# Fitting a minibinder to a Vibrio ribbon-helix-helix protein

A glutamate stood out on the target, a ribbon-helix-helix domain-containing protein from Vibrio, because it placed a negative charge directly after a run of largely hydrophobic helical residues. A 93-residue minibinder was modelled against this surface. Every structure and outcome described here reflects a computer prediction of the interface, and none was measured in a laboratory.

Target sequence: MVGKFIFEKSSSTYIKKSRSVRVLGHTTSISLENKYWEILDEISRKENMSRGMIISKIYQEAIDNDVKINNFSSILRTVCVIYLESNQKKSV

Starting binder: QSFLAELQEKADELAREDPAFRWIPALFYAGLDPEGLDRFLREREERGVTIEDLRRYAAGSESIADLLDVQIAAAREAGMEEAAEVFREVRGV

Structure prediction before any mutation:
Amino acid sequence: MVGKFIFEKSSSTYIKKSRSVRVLGHTTSISLENKYWEILDEISRKENMSRGMIISKIYQEAIDNDVKINNFSSILRTVCVIYLESNQKKSV
Amino acid sequence: QSFLAELQEKADELAREDPAFRWIPALFYAGLDPEGLDRFLREREERGVTIEDLRRYAAGSESIADLLDVQIAAAREAGMEEAAEVFREVRGV
């Protein structure tokens, strides 16, 4: 009882999770907080594309535009923020 | 037509309605980079976008507020106290 809720009190939303993702034919490790993985999964469902395909498109576009990939996780976080801004605010 | 192109068009449209839409993603992009954070703060101020403007936007969006909470924790975990304070100020906590 207590131990179970103690684990759930420690919000997994804030914890970074590293996942191996196939990006442009290469396997790479990406570390993001769980909340961002949830948003990427939502995008994946909405676009009917695998999470790996979404991430690969973002990576390729960054390379094609000479965007410095200092921290690719930061680029992914930014895309998630823009997605949320564009898809959720229906304050009429 | 790509997902990113559509997303960029939508972001541009939102930013024309409220500049905070541009500066919130910019904070998430640069906020955990000390040089990036410094540039963000200076450029935001030069353009007349206040922290209160960003806070007002964040207060109206539960999803963005949740992500700001994530970034406060991330900044603290990384030992980036200045970044944590900026995220906290925008969050309003």
């Amino acid at each position: 009882m207590v131990g179970k809720f103690i684990f759930e009190k420690s919000s997994s939303t804030y914890i970074k999770k590293s996942r191996s993702v196939r990006v442009l034919g290469h396997t790479t490790s990406i570390s993001l907080e769980n909340k961002y993985w949830e948003i990427l999964d939502e995008i994946s469902r909405k676009e009917n594309m695998s999470r790996g395909m979404i991430i690969s498109k973002i990576y390729q576009e960054a390379i094609d535009n000479d965007v410095k990939i200092n921290n690719f996780s930061s680029i992914l976080r930014t895309v998630c923020v823009i997605y949320l801004e564009s898809n959720q605010k229906k304050s009429v | 037509q790509s997902f990113l192109a559509e997303l960029q068009e939508k972001a541009d449209e939102l930013a024309r309605e409220d500049p905070a839409f541009r500066w919130i993603p910019a904070l998430f992009y640069a906020g955990l980079d000390p040089e990036g954070l410094d540039r963000f703060l200076r450029e935001r101020e030069e353009r007349g976008v206040t922290i209160e403007d960003l806070r007002r936007y964040a207060a109206g969006s539960e999803s963005i507020a949740d992500l700001l909470d994530v970034q406060i924790a991330a900044a603290r975990e990384a030992g980036m106290e200045e970044a944590a304070e900026v995220f906290r100020e925008v969050r309003g906590v």

The glutamate was the target's E85, preceded by V81, I82, Y83 and L84. The binder's first two helices lay across this region, while its fifth reached toward the target's Y14, K35 and Y36. In each trial, a script mutated the best binder so far, called the template, and the variant was compared with it.

## Trial 1: L7→E

In the binder's first helix, L7 rested against the target's I82 and Y83. Replacing it with glutamate was predicted to be severely damaging, and the starting design remained the template.

The variant could not be placed on the target with confidence. A likely reason was that burying a carboxylate among hydrophobic side chains strips it of water without supplying a compensating partner.

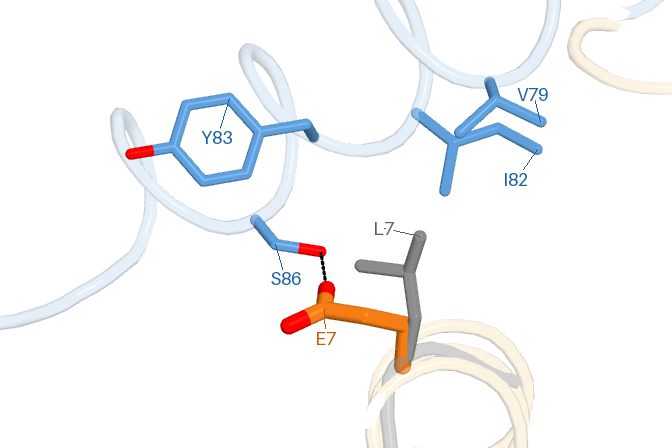
L7→E beside the target's V79, I82, Y83 and S86, with the old side chain in gray, the new one in orange and target residues in blue. Each close-up shows one of several predicted models, with close polar atoms joined by dashes; the text goes by what most predictions agree on, which may be fewer bonds.

## Trial 2: F21→R

The ring of F21, in the binder's second helix, lay against the target's E85. Arginine was predicted to be tolerated but brought no gain, so it was not kept.

Although arginine can pair with glutamate, R21 only grazed E85. Elsewhere, the binder's F3 gained contacts with the target's K57, I58 and E61, while its S63 lost a hydrogen bond to the target's Q88. Placing opposite charges near each other was evidently not enough to form a salt bridge.

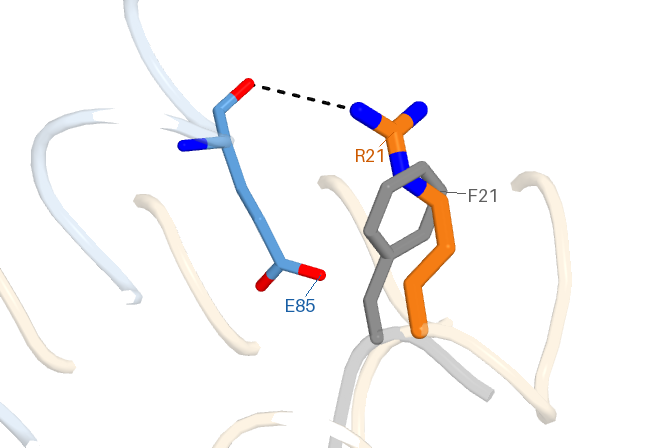
F21→R with the target's E85.

## Trial 3: R16→E + S63→A

R16, in the binder's first helix, had no lasting contact with the target. S63, in the fifth, touched the target's L84 and hydrogen-bonded to its Q88. The predicted effect of the pair was positive, and the variant became the template.

E16 also stayed clear of the target, while A63 kept the L84 contact without the hydrogen bond. The binder moved, bringing its F28 to the target's S74 and T78 and drawing its F21 and P25 away from E85. A methyl group may have suited the neighboring leucine better than a hydroxyl, but this trial alone could not divide the credit between the mutations.

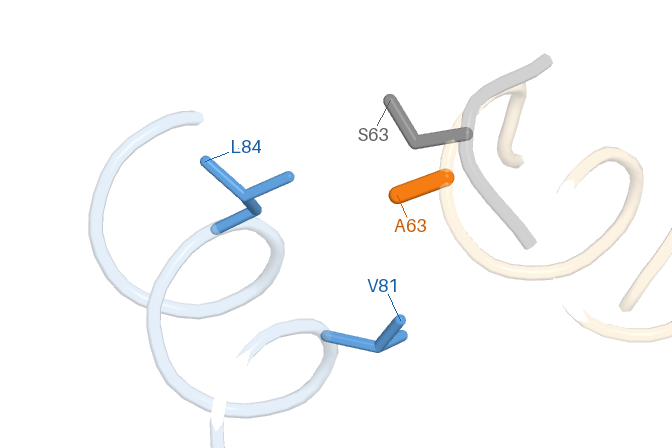
S63→A with the target's V81 and L84, the old binder overlaid on the new pose.

## Trial 4: A63→S

This mutation returned serine to the binder position touching the target's L84, leaving E16 in place. The variant scored below the template and was discarded.

S63 still touched L84 but did not recover its hydrogen bond to Q88. The binder shifted again, and its F28 lost a backbone hydrogen bond with the target's S74. Because only one residue differed, this comparison supported a contribution from alanine itself, plausibly through its nonpolar surface or its greater preference for helices.

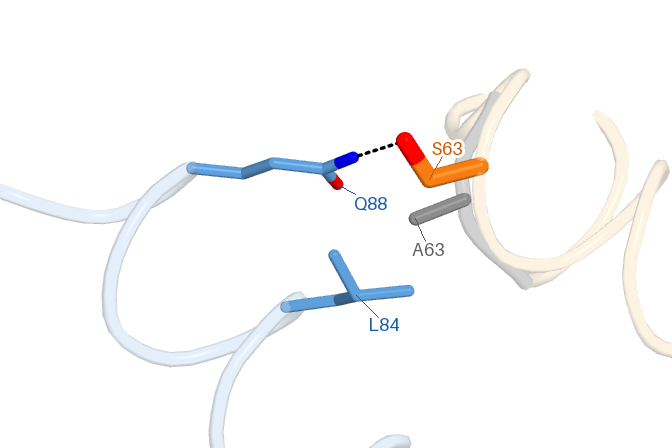
A63→S with the target's L84 and Q88, the old binder overlaid on the new pose.

## Trial 5: L32→Q

L32 sat in a binder loop and leaned on the target's N71. Glutamine had a strongly negative predicted effect, and leucine was retained.

In an altered pose, Q32 touched the target's I75 and formed a backbone hydrogen bond with its N70. However, the binder's F28 and Q71 lost their hydrogen bonds to the target's S74 and R77, respectively. Leucine may have helped to seat this loop in a way that the more polar glutamine could not.

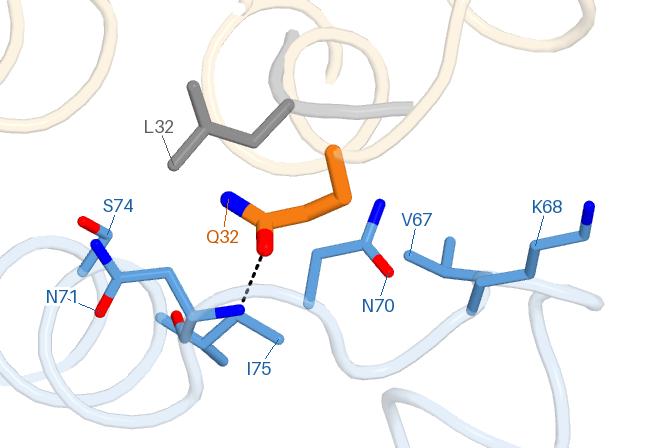
L32→Q with the target's V67, K68, N70, N71, S74 and I75, the old binder overlaid on the new pose.

## Trial 6: Y29→K

Y29, in the binder's second helix, lay against the target's I75 and T78. Lysine was predicted to be advantageous, and this variant took over as the template.

The binder settled into a new position, where K29 touched the target's S74 and made backbone hydrogen bonds with S74 and R77. The binder's F28 exchanged its S74 and T78 contacts for a backbone hydrogen bond with R77 and contact with V81, and its F21 returned to E85. No salt bridge to the lysine appeared, so the benefit may have come from replacing a bulky ring with a flexible chain that let the helix sit differently.

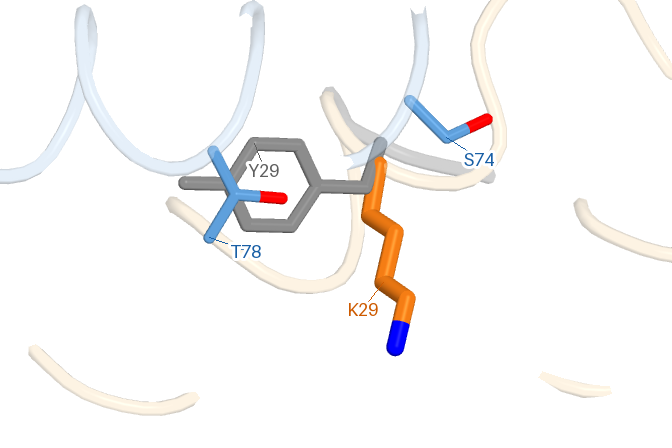
Y29→K with the target's S74 and T78, the old binder overlaid on the new pose.

## Trial 7: L67→W

From the binder's fifth helix, L67 nestled against the target's K35 and Y36. The tryptophan variant scored far below the template and was dropped.

No reliable arrangement of the complex emerged. Both residues are hydrophobic, which pointed to size and shape as the problem: a rigid double ring probably could not fit the space that held leucine.

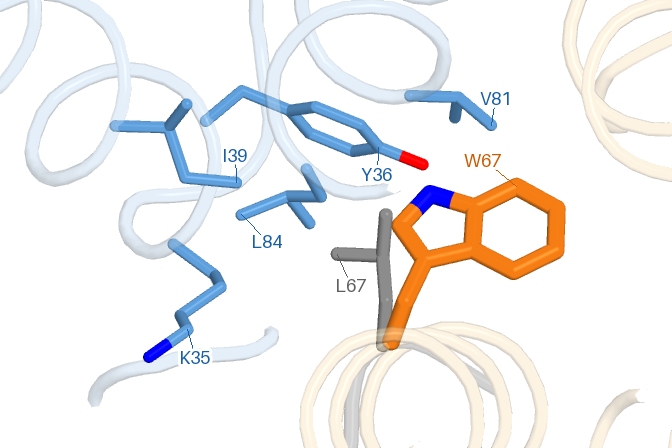
L67→W with the target's K35, Y36, I39, V81 and L84, the variant overlaid on the earlier design's pose.

## Trial 8: E17→Y

E17, in the binder's first helix, formed a salt bridge with the target's K90. Tyrosine was predicted to be damaging, so glutamate stayed.

Y17 found no persistent partner on the target. The binder's K29 also lost its hydrogen bond with the target's R77, and the binder's E77 came away from Y14 and I15. Giving up a charge pair without a replacement was a plausible cause, although it did not directly explain those other losses.

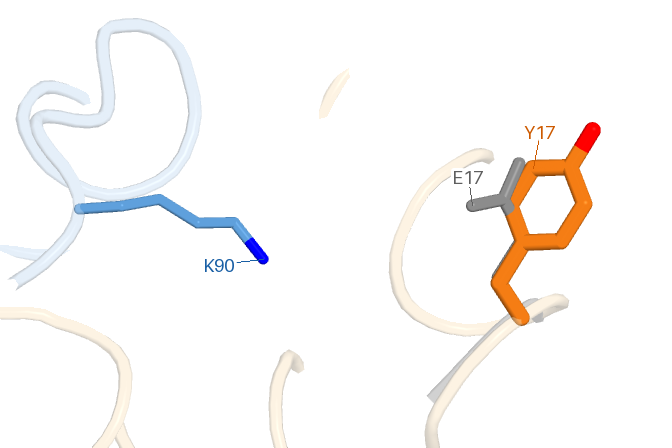
E17→Y with the target's K90.

## Trial 9: A63→S

Serine again replaced the alanine touching the target's L84, now in a binder carrying K29. The predicted effect was strongly negative, and the template was unchanged.

This time S63 lost regular contact with the target altogether. As the binder moved, its F28 and K29 lost their hydrogen bonds with the target's R77, and its L67 parted from K35. Alanine had now been preferred in two backgrounds, suggesting that this small side chain helped to position much of the interface.

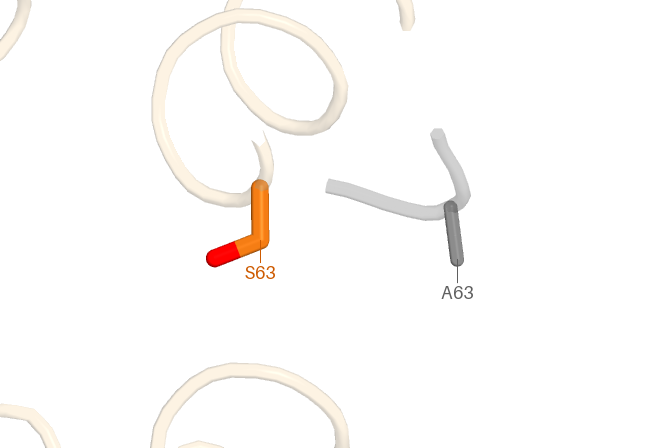
A63→S, with the old binder overlaid on the new pose and no target residue near enough to be drawn.

## Trial 10: I64→T

In the binder's fifth helix, I64 contacted the target's L84 and E85. Threonine was predicted to be tolerated, scoring about level with the template, and was not adopted.

T64 hydrogen-bonded to E85 through both side chain and backbone, and the binder's A63 gained a backbone hydrogen bond with the target's Q88. These polar interactions may have roughly offset the loss of hydrophobic contact with L84.

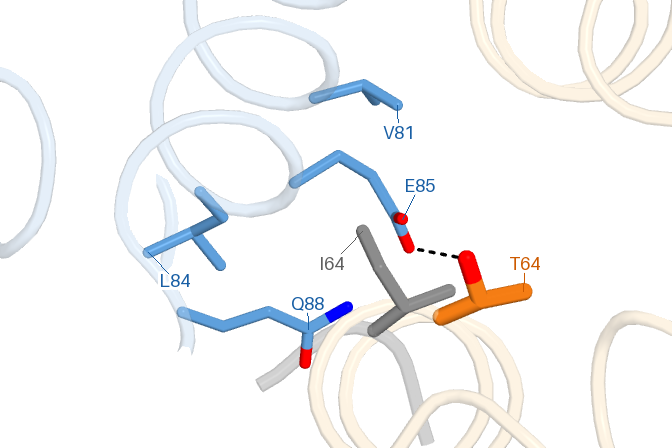
I64→T with the target's V81, L84, E85 and Q88.

## Trial 11: E77→Q

The binder's E77, farther along the fifth helix, rested on the target's Y14 and I15. The predicted effect of glutamine was neutral, leaving the template as it was.

Q77 kept the Y14 contact but not the one with I15. Since glutamine resembles glutamate in shape but is uncharged, the negative charge seemed to matter little here.

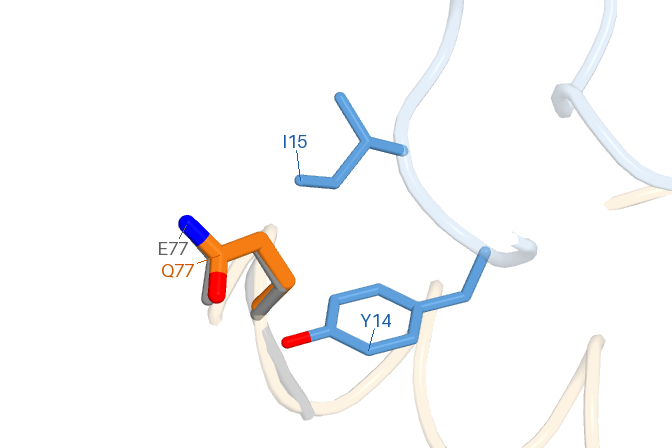
E77→Q with the target's Y14 and I15.

## Trial 12: L4→R + A73→V

L4, in the binder's first helix, touched the target's E61, while A73, in the fifth, touched its Y14. Together the mutations scored below the template, and neither was carried forward.

R4 stayed against E61 and made a backbone hydrogen bond with it, but no salt bridge. V73 remained on Y14. Meanwhile, the binder's F28 and K29 lost their hydrogen bonds with the target's R77, and its V70 left T13. Either larger side chain could have disturbed the fit, so neither could be blamed individually.

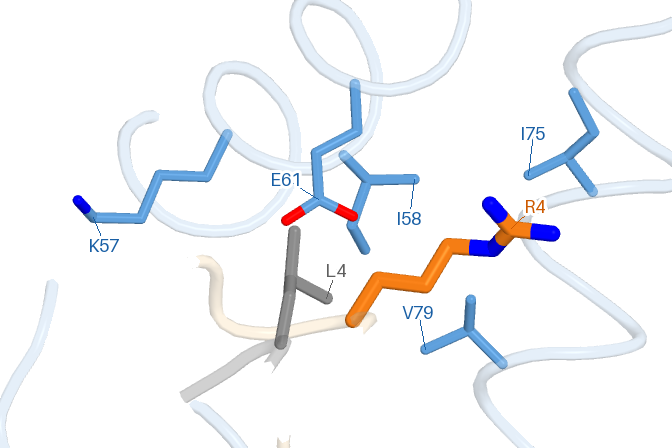
L4→R with the target's K57, I58, E61, I75 and V79.

## Trial 13: F21→L + S61→N

The binder's F21 lay against the target's E85, and its loop residue S61 hydrogen-bonded to the target's Q88. This pair was predicted to be tolerated, with no advantage to displace the template.

L21 preserved the E85 contact, while N61 touched Q88 without the hydrogen bond. The binder's G60 gained a backbone hydrogen bond with Q88, and its Y57 lost its hydrogen bond to E85. These exchanges may have balanced out. As in trial 2, an aromatic ring at position 21 appeared dispensable.

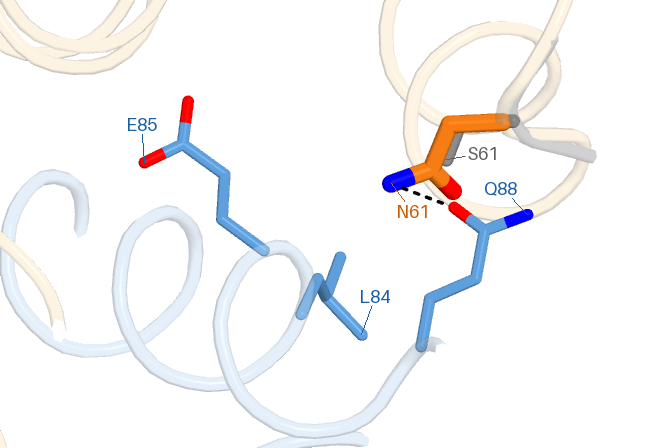
S61→N with the target's L84, E85 and Q88.

## Trial 14: L7→N

Asparagine, which is polar but uncharged, replaced the binder leucine lying against the target's I82 and Y83. The variant scored far below the template and was set aside.

N7 touched V79 and I82 but no longer Y83. The binder's K10 left the target's S86, and the hydrogen bonds from its F28 and K29 to R77 disappeared. Taken with trial 1, this suggested that the hydrophobic patch disfavored polar side chains whether or not they were charged.

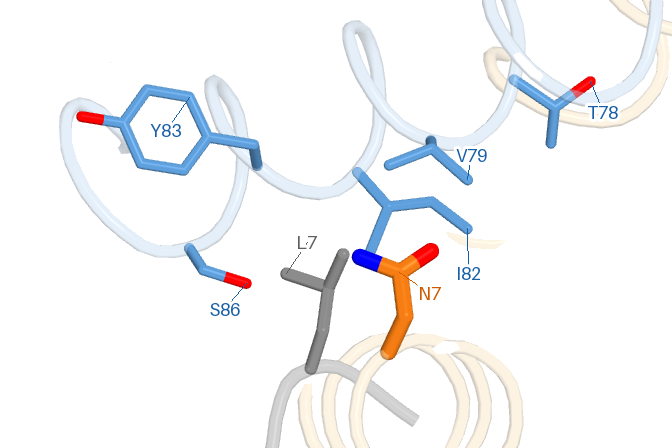
L7→N with the target's T78, V79, I82, Y83 and S86.

## Trial 15: F3→Y

Near the start of the binder, F3 contacted the target's I43 and E47. Adding a hydroxyl to its ring had a negative predicted effect, and phenylalanine was kept.

Y3 retained E47, reached K57 and made a backbone hydrogen bond with E61, but lost I43. The binder's K29 also lost its bond with the target's R77, and the binder's E77 left Y14 and I15. The hydroxyl may have pushed the ring away from its hydrophobic partner.

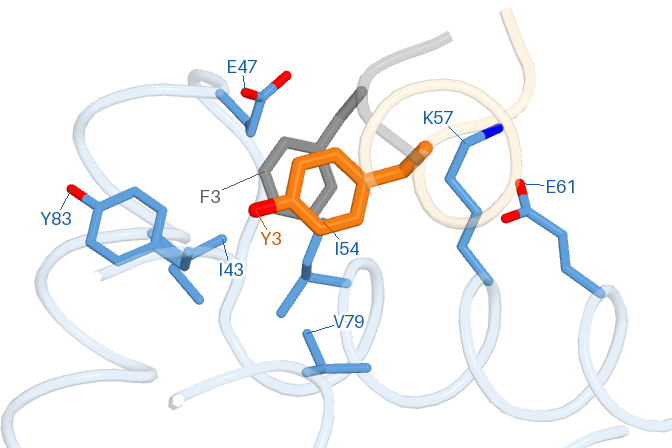
F3→Y with the target's I43, E47, I54, K57, E61, V79 and Y83.

## Trial 16: E77→M

Methionine replaced the binder glutamate resting on the target's Y14 and I15. It was predicted to be tolerated, though no better, and the template stood.

Like glutamine before it, M77 touched Y14 alone. Charged, polar and nonpolar side chains of similar length had all performed alike, implying that this position placed few demands on chemistry.

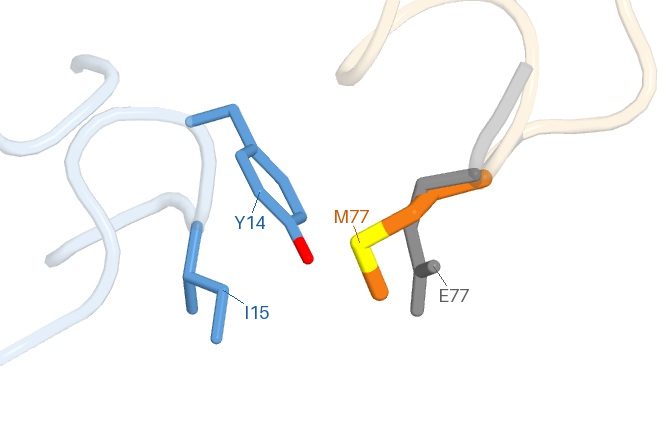
E77→M with the target's Y14 and I15.

## Trial 17: E16→A

E16, in the binder's first helix, made no sustained contact with the target. Alanine was predicted to be advantageous, and the variant became the template.

A16 did not engage the target either. The only new interaction was a backbone hydrogen bond between the binder's A63 and the target's Q88. Alanine might have stabilized the first helix, but the contacts did not explain the gain.

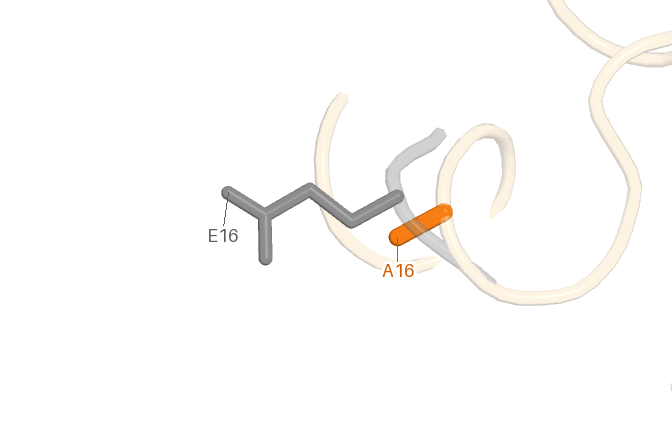
E16→A, with no target residue near enough to be drawn.

## The final design and the target's preferences

The variant from trial 17 was the best overall. Carrying R16→A + Y29→K + S63→A, it scored far above the starting design, and its interface was predicted with confidence.

Final binder: QSFLAELQEKADELAAEDPAFRWIPALFKAGLDPEGLDRFLREREERGVTIEDLRRYAAGSEAIADLLDVQIAAAREAGMEEAAEVFREVRGV

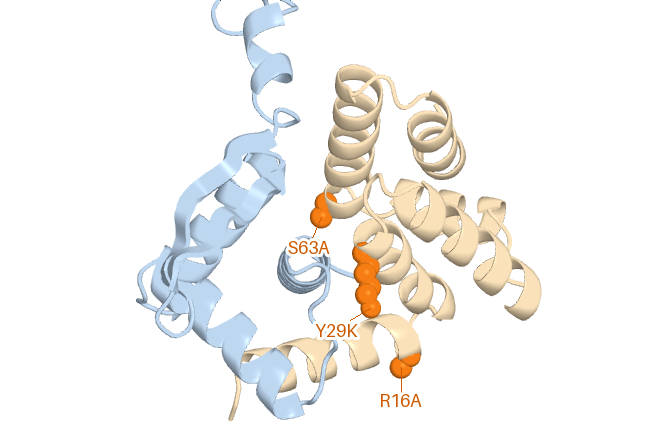
The whole final complex, with the target in pale blue, the binder in pale orange and side chains that differ from the start as orange spheres.

The predictions favored well-fitted hydrophobic side chains at the main contacts: binder F3 against the target's I43, L7 against V79, I82 and Y83, and L67 against K35, Y36, V81 and L84. They also favored a small, nonpolar alanine at binder position 63, beside the target's L84, and flexible lysine over tyrosine at position 29. Backbone hydrogen bonds from binder residues 28 and 29 to the target's R77 accompanied the best designs and were often lost in poorer variants.

Around the target's E85, binder positions 21 and 64 accepted either nonpolar or polar side chains, and position 77 was similarly permissive beside Y14. Alanine was preferred to glutamate at position 16, away from the interface. The changes to avoid, according to the predictions, were polar residues at binder position 7, a hydroxyl at 3 or 63, tryptophan at 67, glutamine in place of L32 and tyrosine in place of E17.